# A helical minibinder against a Clostridium SUKH-4 immunity protein

The starting design was a 76-residue minibinder that laid its first and third helices against the SUKH-4 immunity protein from Clostridium. All structures and binding changes described here were computed, not measured, and reflect how a model judged each variant's interface.

Target sequence: MVNEKNIIELANGDGIIRYFNKLSLNYNFPEDTRKILEEIGVPKYVAPFIEFFDESNGGGKRLSDHFDLNLYQDSESVEKDELEKIKIYFKEYIVLGNIETDVFVLNEKFRVIQINYETLNEYYVNYSLNKFLESLLVYKNIVDIVRSRGAETAFFDDEVTEKDIKLLREKLSEIDKYSFIDDSFWSNEIERLEENI

Starting binder sequence: MTEQDKEIYAPGYHLAETVARWYRKYLGSEELAEEVVEEVRRIGETSKDAKEFFKRTLAYFKEQYKYIREELKRRR

Modelled complex:
């Protein structure tokens, strides 16, 4: 399980968010997730393009409340019933932040899920918030190793090797055996890195 | 801009600050960071409603993330 030292390392000077409003009063979090959100904290920003939202920016909010779902209306009266089904479906999803132009959330089973703002398609990230943070720490450590070899930024660096990618894949799979299911966040990230070789 | 408009558009303006932060961090560019924030303001001024604002800003942000990634490759 991640500890406070791990989160300080991930934050890399950008600050740490703790949800002092005791989100557990509104949600039935697993204990590891509750401890992270309310006690240990999450990093404000994490490479490559991940931001965790503080409460003023929607962090911890129900996804149905975070989207003004009127923004996704593209059709007239027929879509209104469908929009209401969407609001019900996402009511138990909890906003954590963004990955580029996508939002990432905890779903009703407290899995970490990436959601495309435009299509509302869901992409698996990790089995829990703890496993996501452990995975981000592994990612950061491998990036730091690549950078120590004189590379600019490892997130976009052609200096990433097949050996580096193999190590990343192995360590991520050790944390979460579902990391590389089809079309997952980590599958797409690995594919992006492989395209740079 | 009305107080209601500020509340409806606030998520898009926050995302603009996030992209601006990435410009500062990865490209060291205050100029590009300021351009992102200003362009989102212009999109807000020219959008007829919050739906159009959100769709236009998301398309704009996708272009910015693509540009940042491409520029980092070019600079190495």
């Amino acid at each position: 399980m991640v500890n406070e030292k791990n989160i300080i390392e991930l934050a890399n000077g950008d600050g740490i968010i703790r949800y002092f409003n005791k989100l557990s009063l509104n949600y039935n979090f697993p204990e590891d997730t509750r401890k992270i959100l309310e006690e240990i904290g999450v990093p404000k920003y994490v490479a490559p393009f991940i931001e965790f939202f503080d409460e003023s920016n929607g962090g911890g909010k129900r996804l149905s409340d975070h989207f003004d779902l009127n923004l996704y209306q593209d059709s007239e009266s027929v879509e209104k019933d469908e929009l209401e089904k969407i609001k019900i479906y996402f009511k138990e999803y909890i906003v954590l932040g963004n990955i580029e132009t996508d939002v990432f959330v905890l779903n009703e089973k407290f899995r970490v899920i990436q959601i495309n703002y435009e299509t509302l398609n869901e992409y698996y990230v990790n089995y829990s918030l703890n496993k996501f943070l452990e995975s981000l720490l592994v990612y950061k450590n491998i990036v730091d190793i690549v950078r120590s070899r004189g590379a600019e930024t490892a997130f976009f660096d052609d200096e990433v090797t097949e050996k580096d990618i193999k190590l990343l894949r192995e360590k991520l799979s050790e944390i979460d055996k579902y990391s590389f299911i089809d079309d997952s966040f980590w599958s797409n990230e690995i594919e992006r890195l492989e395209e740079n070789i | 801009m009305t107080e209601q408009d500020k509340e409806i558009y606030a998520p898009g303006y926050h995302l603009a600050e996030t992209v601006a932060r990435w410009y500062r961090k990865y490209l060291g560019s205050e100029e590009l960071a300021e351009e992102v924030v200003e362009e989102v303001r212009r999109i807000g001024e020219t959008s007829k409603d919050a739906k159009e604002f959100f769709k236009r800003t998301l398309a704009y942000f996708k272009e910015q993330y693509k540009y940042i990634r491409e520029e980092l490759k070019r600079r190495r």

On binder helix 1, H14 and T18 hydrogen-bonded to target E51, R21 and K25 formed salt bridges with target D14, and W22 lay against target Y45 and F49. On binder helix 3, F54 and L58 met target Y117, Y65 covered target F49, E100 and T101, and K62 and R69 paired with target E118 and E100, respectively.

Each round applied one or more swaps to the incumbent, the best design up to that point. Below, target residues are labelled as such, and all others belong to the binder.

## Helix 1

Round 1 combined A16→G and R21→H. A16 had no stable target contact, while R21 paired with target D14 and lay against target Y45. The modelled interface improved, and both swaps were kept. G16 stayed out of contact, H21 retained target Y45 without the salt bridge, and K25 gained packing against target D14 and a hydrogen bond to the backbone of target N12. A compact ring at 21 may have left K25 more room, though neither swap was tested alone.

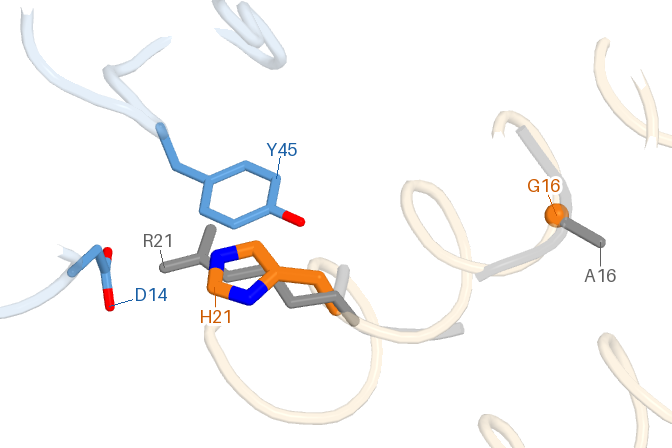
R21→H and A16→G with target D14 and Y45, showing old side chains in gray, new ones in orange and target residues in blue. Only one of the repeated predictions is pictured each time, with dashes for its possible hydrogen bonds; the description keeps to bonds found in a majority of the models.

Round 2 made the swap P11→H, replacing a proline that had no lasting contact with the target. Predicted affinity was higher, and this design became the incumbent. H11 settled against target F53 and F67, suggesting that its ring filled an unused aromatic site. Removing proline may also have steadied the helix.

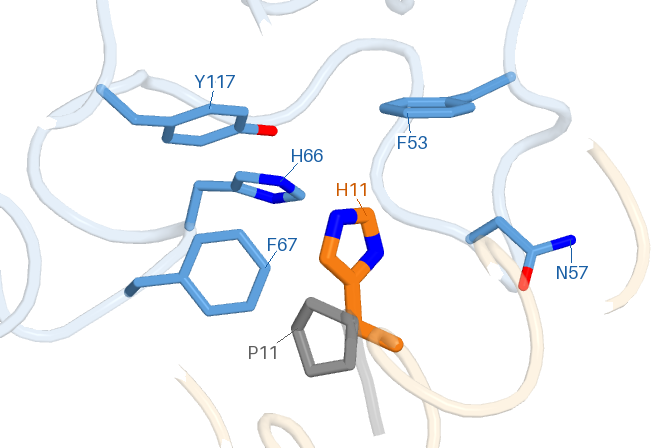
P11→H among target F53, H66, F67 and Y117.

Round 3 tested Q4→K, where the glutamine only grazed target F67. Predicted affinity was essentially unchanged, and the incumbent stayed. K4 approached target D65 and D68, but probably too loosely for the opposite charges to matter.

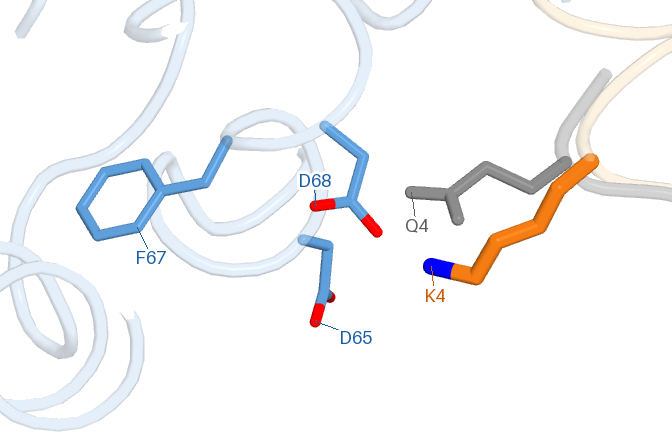
Q4→K near target D65, F67 and D68.

## Polar contacts on helices 1 and 3

In round 4, K62→A removed a lysine that lay on target T101 and formed a salt bridge with target E118. By the model, the variant was about as likely to bind, and it was not kept. A62 only brushed target T101 and Y117. The salt bridge appeared dispensable, as is common for ion pairs exposed to water.

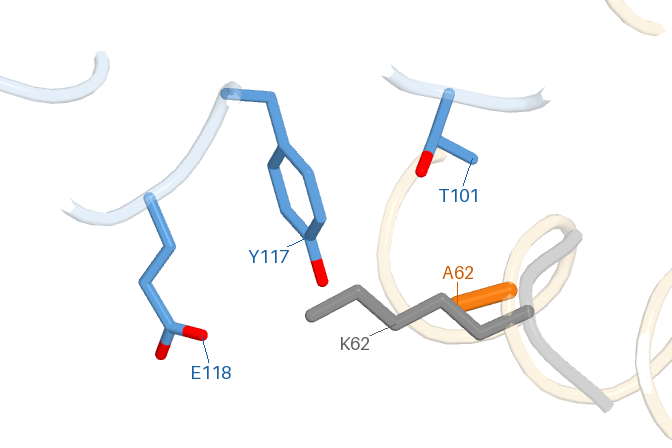
K62→A with target T101, Y117 and E118.

Round 5 combined Q4→E, H14→N, K25→E and K51→R. Q4 had grazed target F67, H14 had hydrogen-bonded to target E51, K25 had paired with target D14, and K51 had rested on target L71. The modelled interface held level, leaving the incumbent in place. E4 made no stable contact, N14 hydrogen-bonded to target K44 and E51, and E25 and R51 paired with target R147 and D74, respectively. These gains may have been offset by the loss of the old salt bridge and of W22's packing against target Y45 and I50.

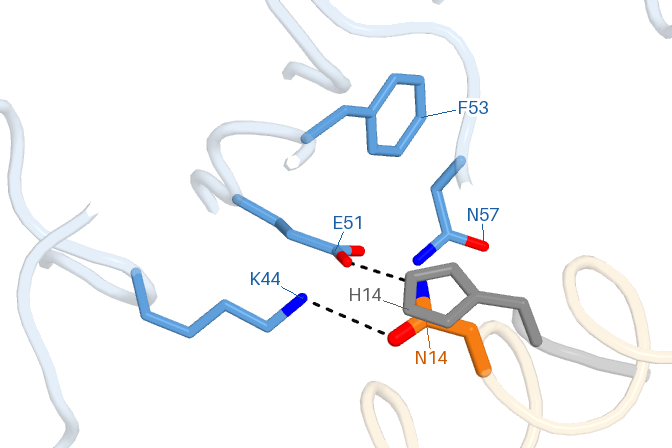
H14→N with target K44, E51, F53 and N57.

## Nonpolar positions along the helices

Round 6 brought together Q4→K, I8→T, L15→M and F61→L. I8 had lain against target F67 and L71, and L15 against target F53, while Q4 and F61 only skimmed target F67 and T101, respectively. The model found this design more likely to bind, and all four swaps were carried forward. K4 met target D68, T8 retained target L71, M15 reached target T101, and L61 remained marginal. F54 also gained contact with target F67. Since Q4→K alone had made little difference, the other swaps probably contributed, perhaps through the fit of flexible methionine, but none was isolated.

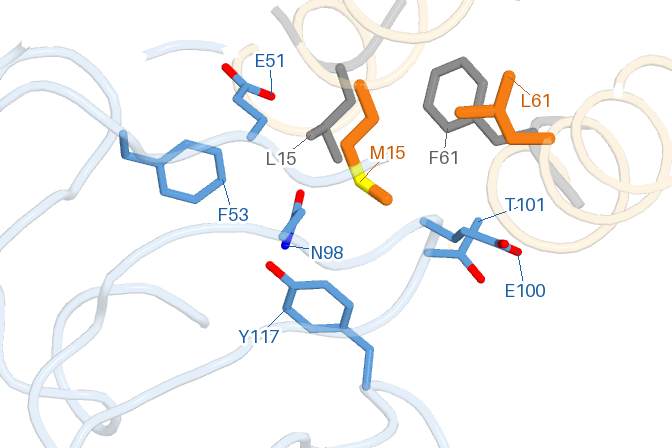
L15→M and F61→L with target F53, N98, T101 and Y117.

Round 7 tried I43→L on helix 2, at a position with no regular target contact. Predicted affinity stayed about the same, and the swap was dropped. L43 likewise stayed off the target, so this conservative exchange probably had little bearing on the interface.

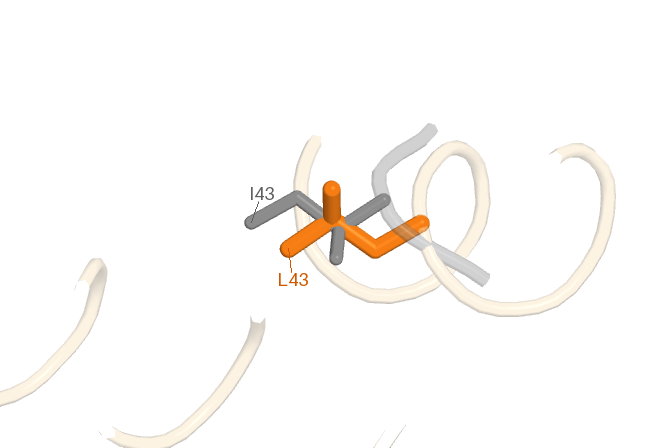
I43→L, with no target residue close enough to be drawn.

## Helix 3 and the tail

Round 8 paired K62→L with R76→N. K62 had contacted target T101 and E118, and R76 had just reached target E159. The modelled interface was comparable to the incumbent's, and neither swap was retained. L62 kept target T101 without the salt bridge, and N76 hovered at the edge of target D157, D158 and E159. Neither positive charge seemed essential.

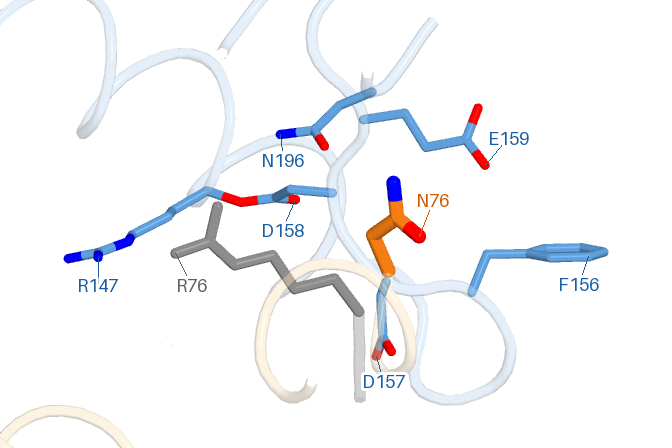
R76→N near target D157, D158 and E159.

Round 9 introduced M15→F, K51→R, L58→V and K73→T. M15 had touched target T101, K51 target L71, and K73 target N196, while L58 spanned target T101, Y117 and E118. Predicted affinity was lower, so the incumbent remained. F15 shifted to target N98 and Y117, and V58 reached only target T101. R51 added hydrogen bonds to the backbone of target N70 and Q73, and T73 added contact with target D157. A rigid ring at 15 or a shorter side chain at 58 may have disturbed the central packing more than these additions could repay.

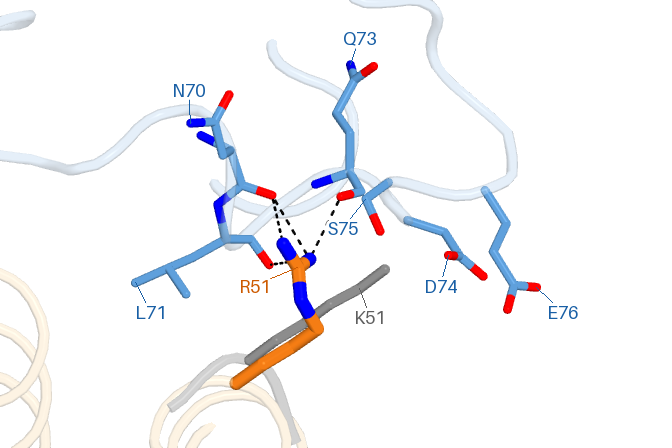
K51→R with target N70, L71, Q73 and D74.

Round 10 applied F54→H, L61→I, Y65→N and K73→R. F54 had sat against target F67 and Y117, and Y65 across target F49, E100 and T101. L61 had skimmed target T101, and K73 had met target N196. The modelled interface deteriorated sharply, and the swaps were discarded. H54 touched only target L71 and N65 only target E100, while I61 and R73 kept their predecessors' partners. Lost aromatic packing at 54 and 65 was the likeliest cause, although the effects could not be separated.

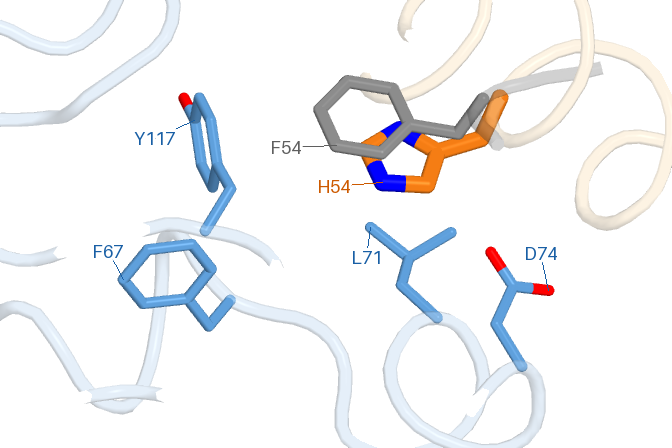
F54→H with target F67, L71, D74 and Y117.

## Helix 1 beside the target's aromatic residues

Round 11 tested H11→F. In the incumbent, H11 nestled among target F53, H66 and Y117 and hydrogen-bonded to that tyrosine. Predicted affinity hardly moved, and histidine was retained. F11 kept the same neighbours without the hydrogen bond, suggesting that a ring filling the site mattered more than its polarity.

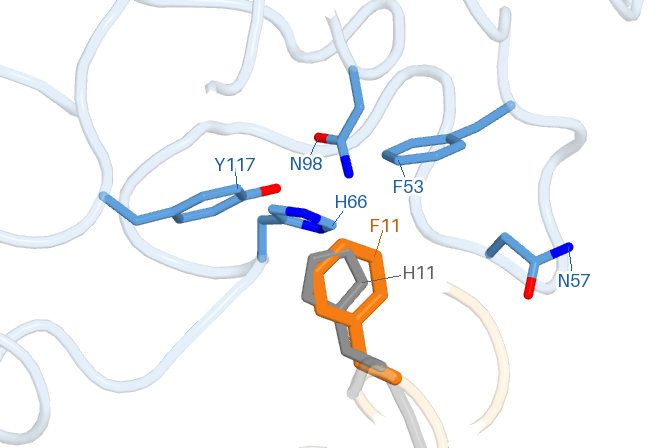
H11→F among target F53, H66 and Y117.

Round 12 combined M15→Y, H21→K, K25→H and K73→L. The old residues had contacted target T101, Y45, D14 and N196, respectively. By the model, the variant was less likely to bind, and it was set aside. Y15 turned to target F53 and hydrogen-bonded to target D68, while H11 lost target F53. K21 took over the salt bridge to target D14, H25 made no stable contact, and L73 stayed on target N196. As in round 9, an aromatic residue at 15 may have fitted poorly, though losing K25 could also have counted.

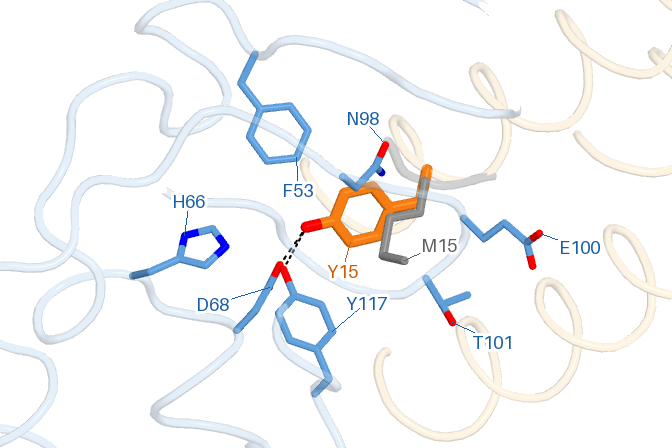
M15→Y with target F53, D68 and T101.

## The rim of the interface

Round 13 made the swaps E7→R, K51→E, L61→V and K73→R. E7 had brushed target K61 and D65, and L61 target T101, while K51 and K73 rested on target L71 and N196, respectively. The modelled interface deteriorated, and the incumbent stood. R7 had no stable partner, E51 met target Y72 and hydrogen-bonded to target S75, V61 lay on target T101, and R73 scarcely reached target N196. Elsewhere, H11, M15 and T18 lost packing against target F53, T101 and Y45, respectively. Valine's low helix propensity or a glutamate near acidic target D74 and E76 could have been responsible.

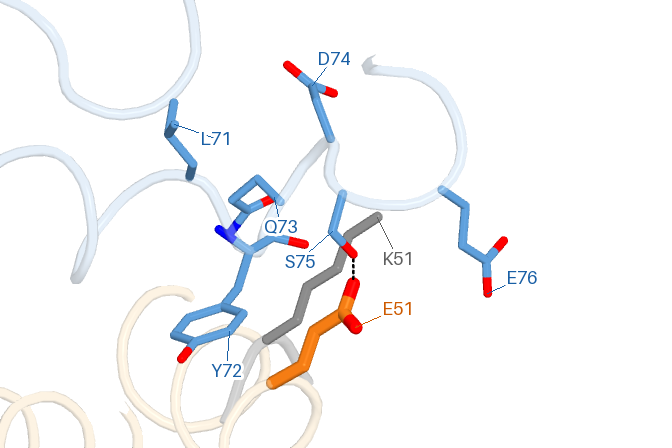
K51→E with target L71, Y72, D74 and S75.

In round 14, Y26→I replaced a tyrosine that leaned on target F49. Predicted affinity was similar, and the swap was not adopted. I26 kept that contact and added target F155 and F156, while K4 and K73 lost their packing. The site appeared to accept either aromatic or aliphatic bulk.

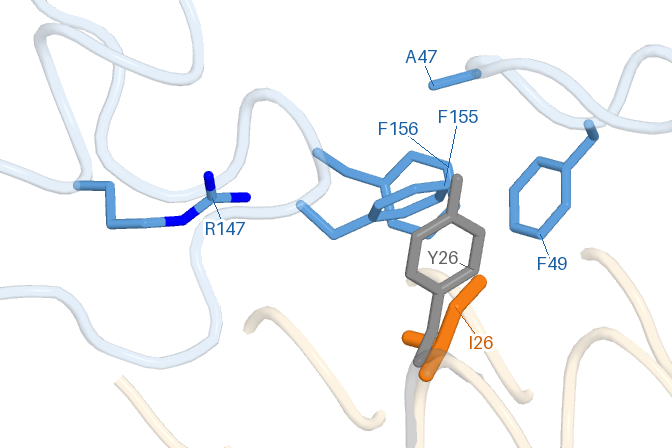
Y26→I with target F49, F155 and F156.

Round 15 paired K4→E with K73→Y, replacing lysines that touched target D68 and N196, respectively. The model rated binding about equally likely, and the incumbent was unchanged. E4 remained against target D68 despite their like charges, and Y73 added target F156. Both positions seemed tolerant, unless opposing effects cancelled.

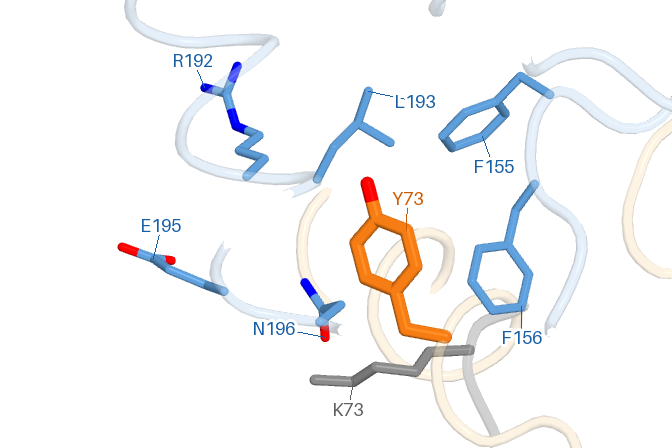
K73→Y near target F156, R192 and N196.

Round 16 tried K55→R, where the lysine had no persistent target contact. The modelled interface was much the same, and lysine stayed. R55 only just reached target E118, probably too loosely to contribute.

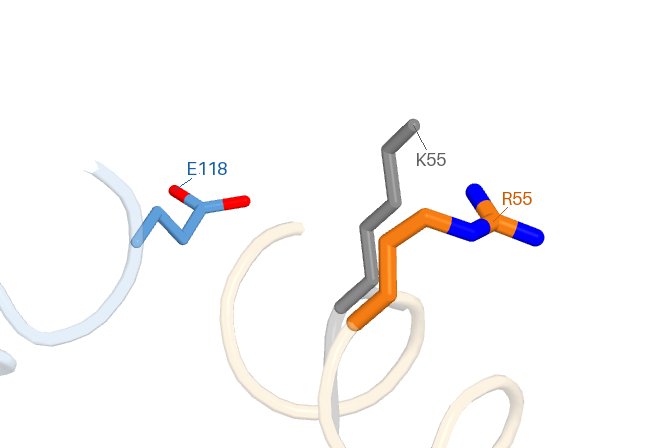
K55→R near target E118.

## Positions facing target Y45, F49 and the acidic edge

Round 17 combined H21→I and Y65→R. H21 had rested on target Y45, and Y65 on target F49, E100 and T101. Predicted affinity was far lower, and both swaps were rejected. I21 still met target Y45, whereas R65 formed a salt bridge with target E100 but lost target F49 and T101. Together with round 10, this suggested that polar contact could not replace the tyrosine's packing, although Y65 was never changed alone.

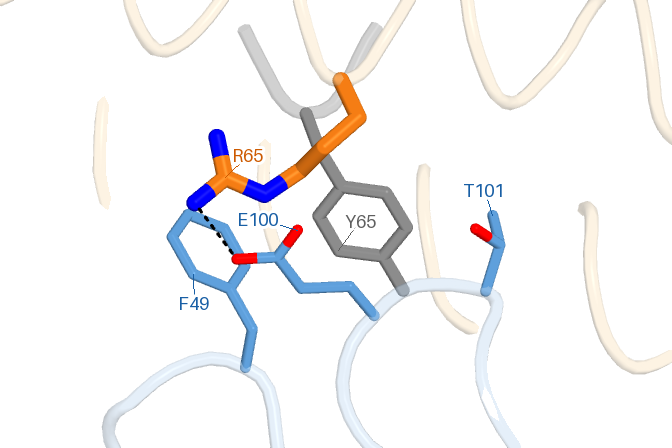
Y65→R with target F49, E100 and T101.

Round 18 tested R76→K, where the arginine lightly touched target E159. Predicted affinity showed no clear change, and arginine was kept. K76 lay against target D157 instead, consistent with a mobile tail that contributed little.

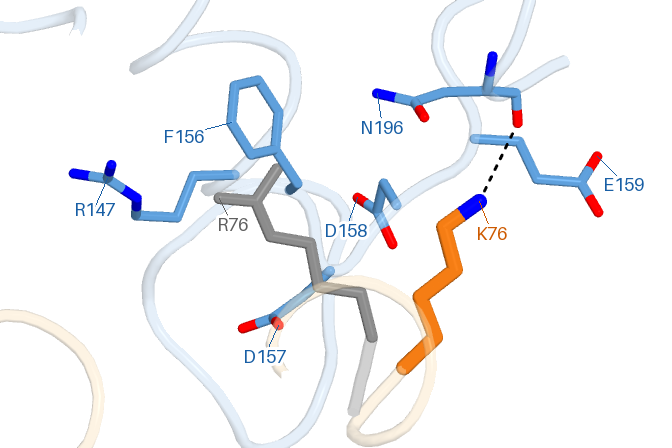
R76→K near target D157, D158 and E159.

## The whole interface

The best design was the one from round 6, carrying Q4→K, I8→T, P11→H, L15→M, A16→G, R21→H and F61→L. By the model, it was far more likely to bind than the starting design, and its interface was predicted with confidence.

Final binder sequence: MTEKDKETYAHGYHMGETVAHWYRKYLGSEELAEEVVEEVRRIGETSKDAKEFFKRTLAYLKEQYKYIREELKRRR

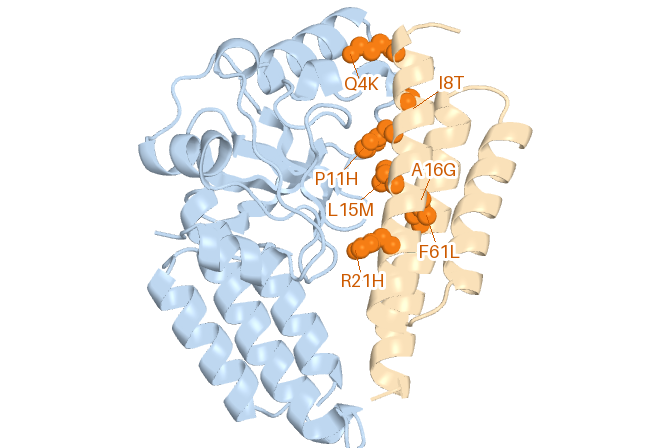
The final complex, with the target in pale blue, the binder in pale orange and side chains that differ from the start as orange spheres.

The predictions favored a binder that covered the target's aromatic surfaces and the area around target T101. On helix 1, the clearest evidence supported a ring at 11, either histidine or phenylalanine, beside target F53, H66 and Y117. Flexible M15 and compact H21 belonged to favorable combinations, and position 26 accepted tyrosine or isoleucine against target F49. H14 and T18 supplied hydrogen bonds to target E51, K25 paired with target D14, and W22 covered target Y45, F49 and I50, although T18 and W22 were never varied. On helix 3, the predictions favored aromatic Y65 and F54, with leucine at 58 and 61, all inferred from combined swaps.

The changes to avoid, by the same predictions, were chiefly polar replacements for Y65, which featured in both large losses. Aromatic residues at 15, histidine at 54 and β-branched residues at 58 or 61 also appeared only in designs with lower predicted affinity. Changing the charge at 4, 62 or 76 made little difference, so despite the target's many acidic residues, the model favored well-fitted packing over additional peripheral salt bridges.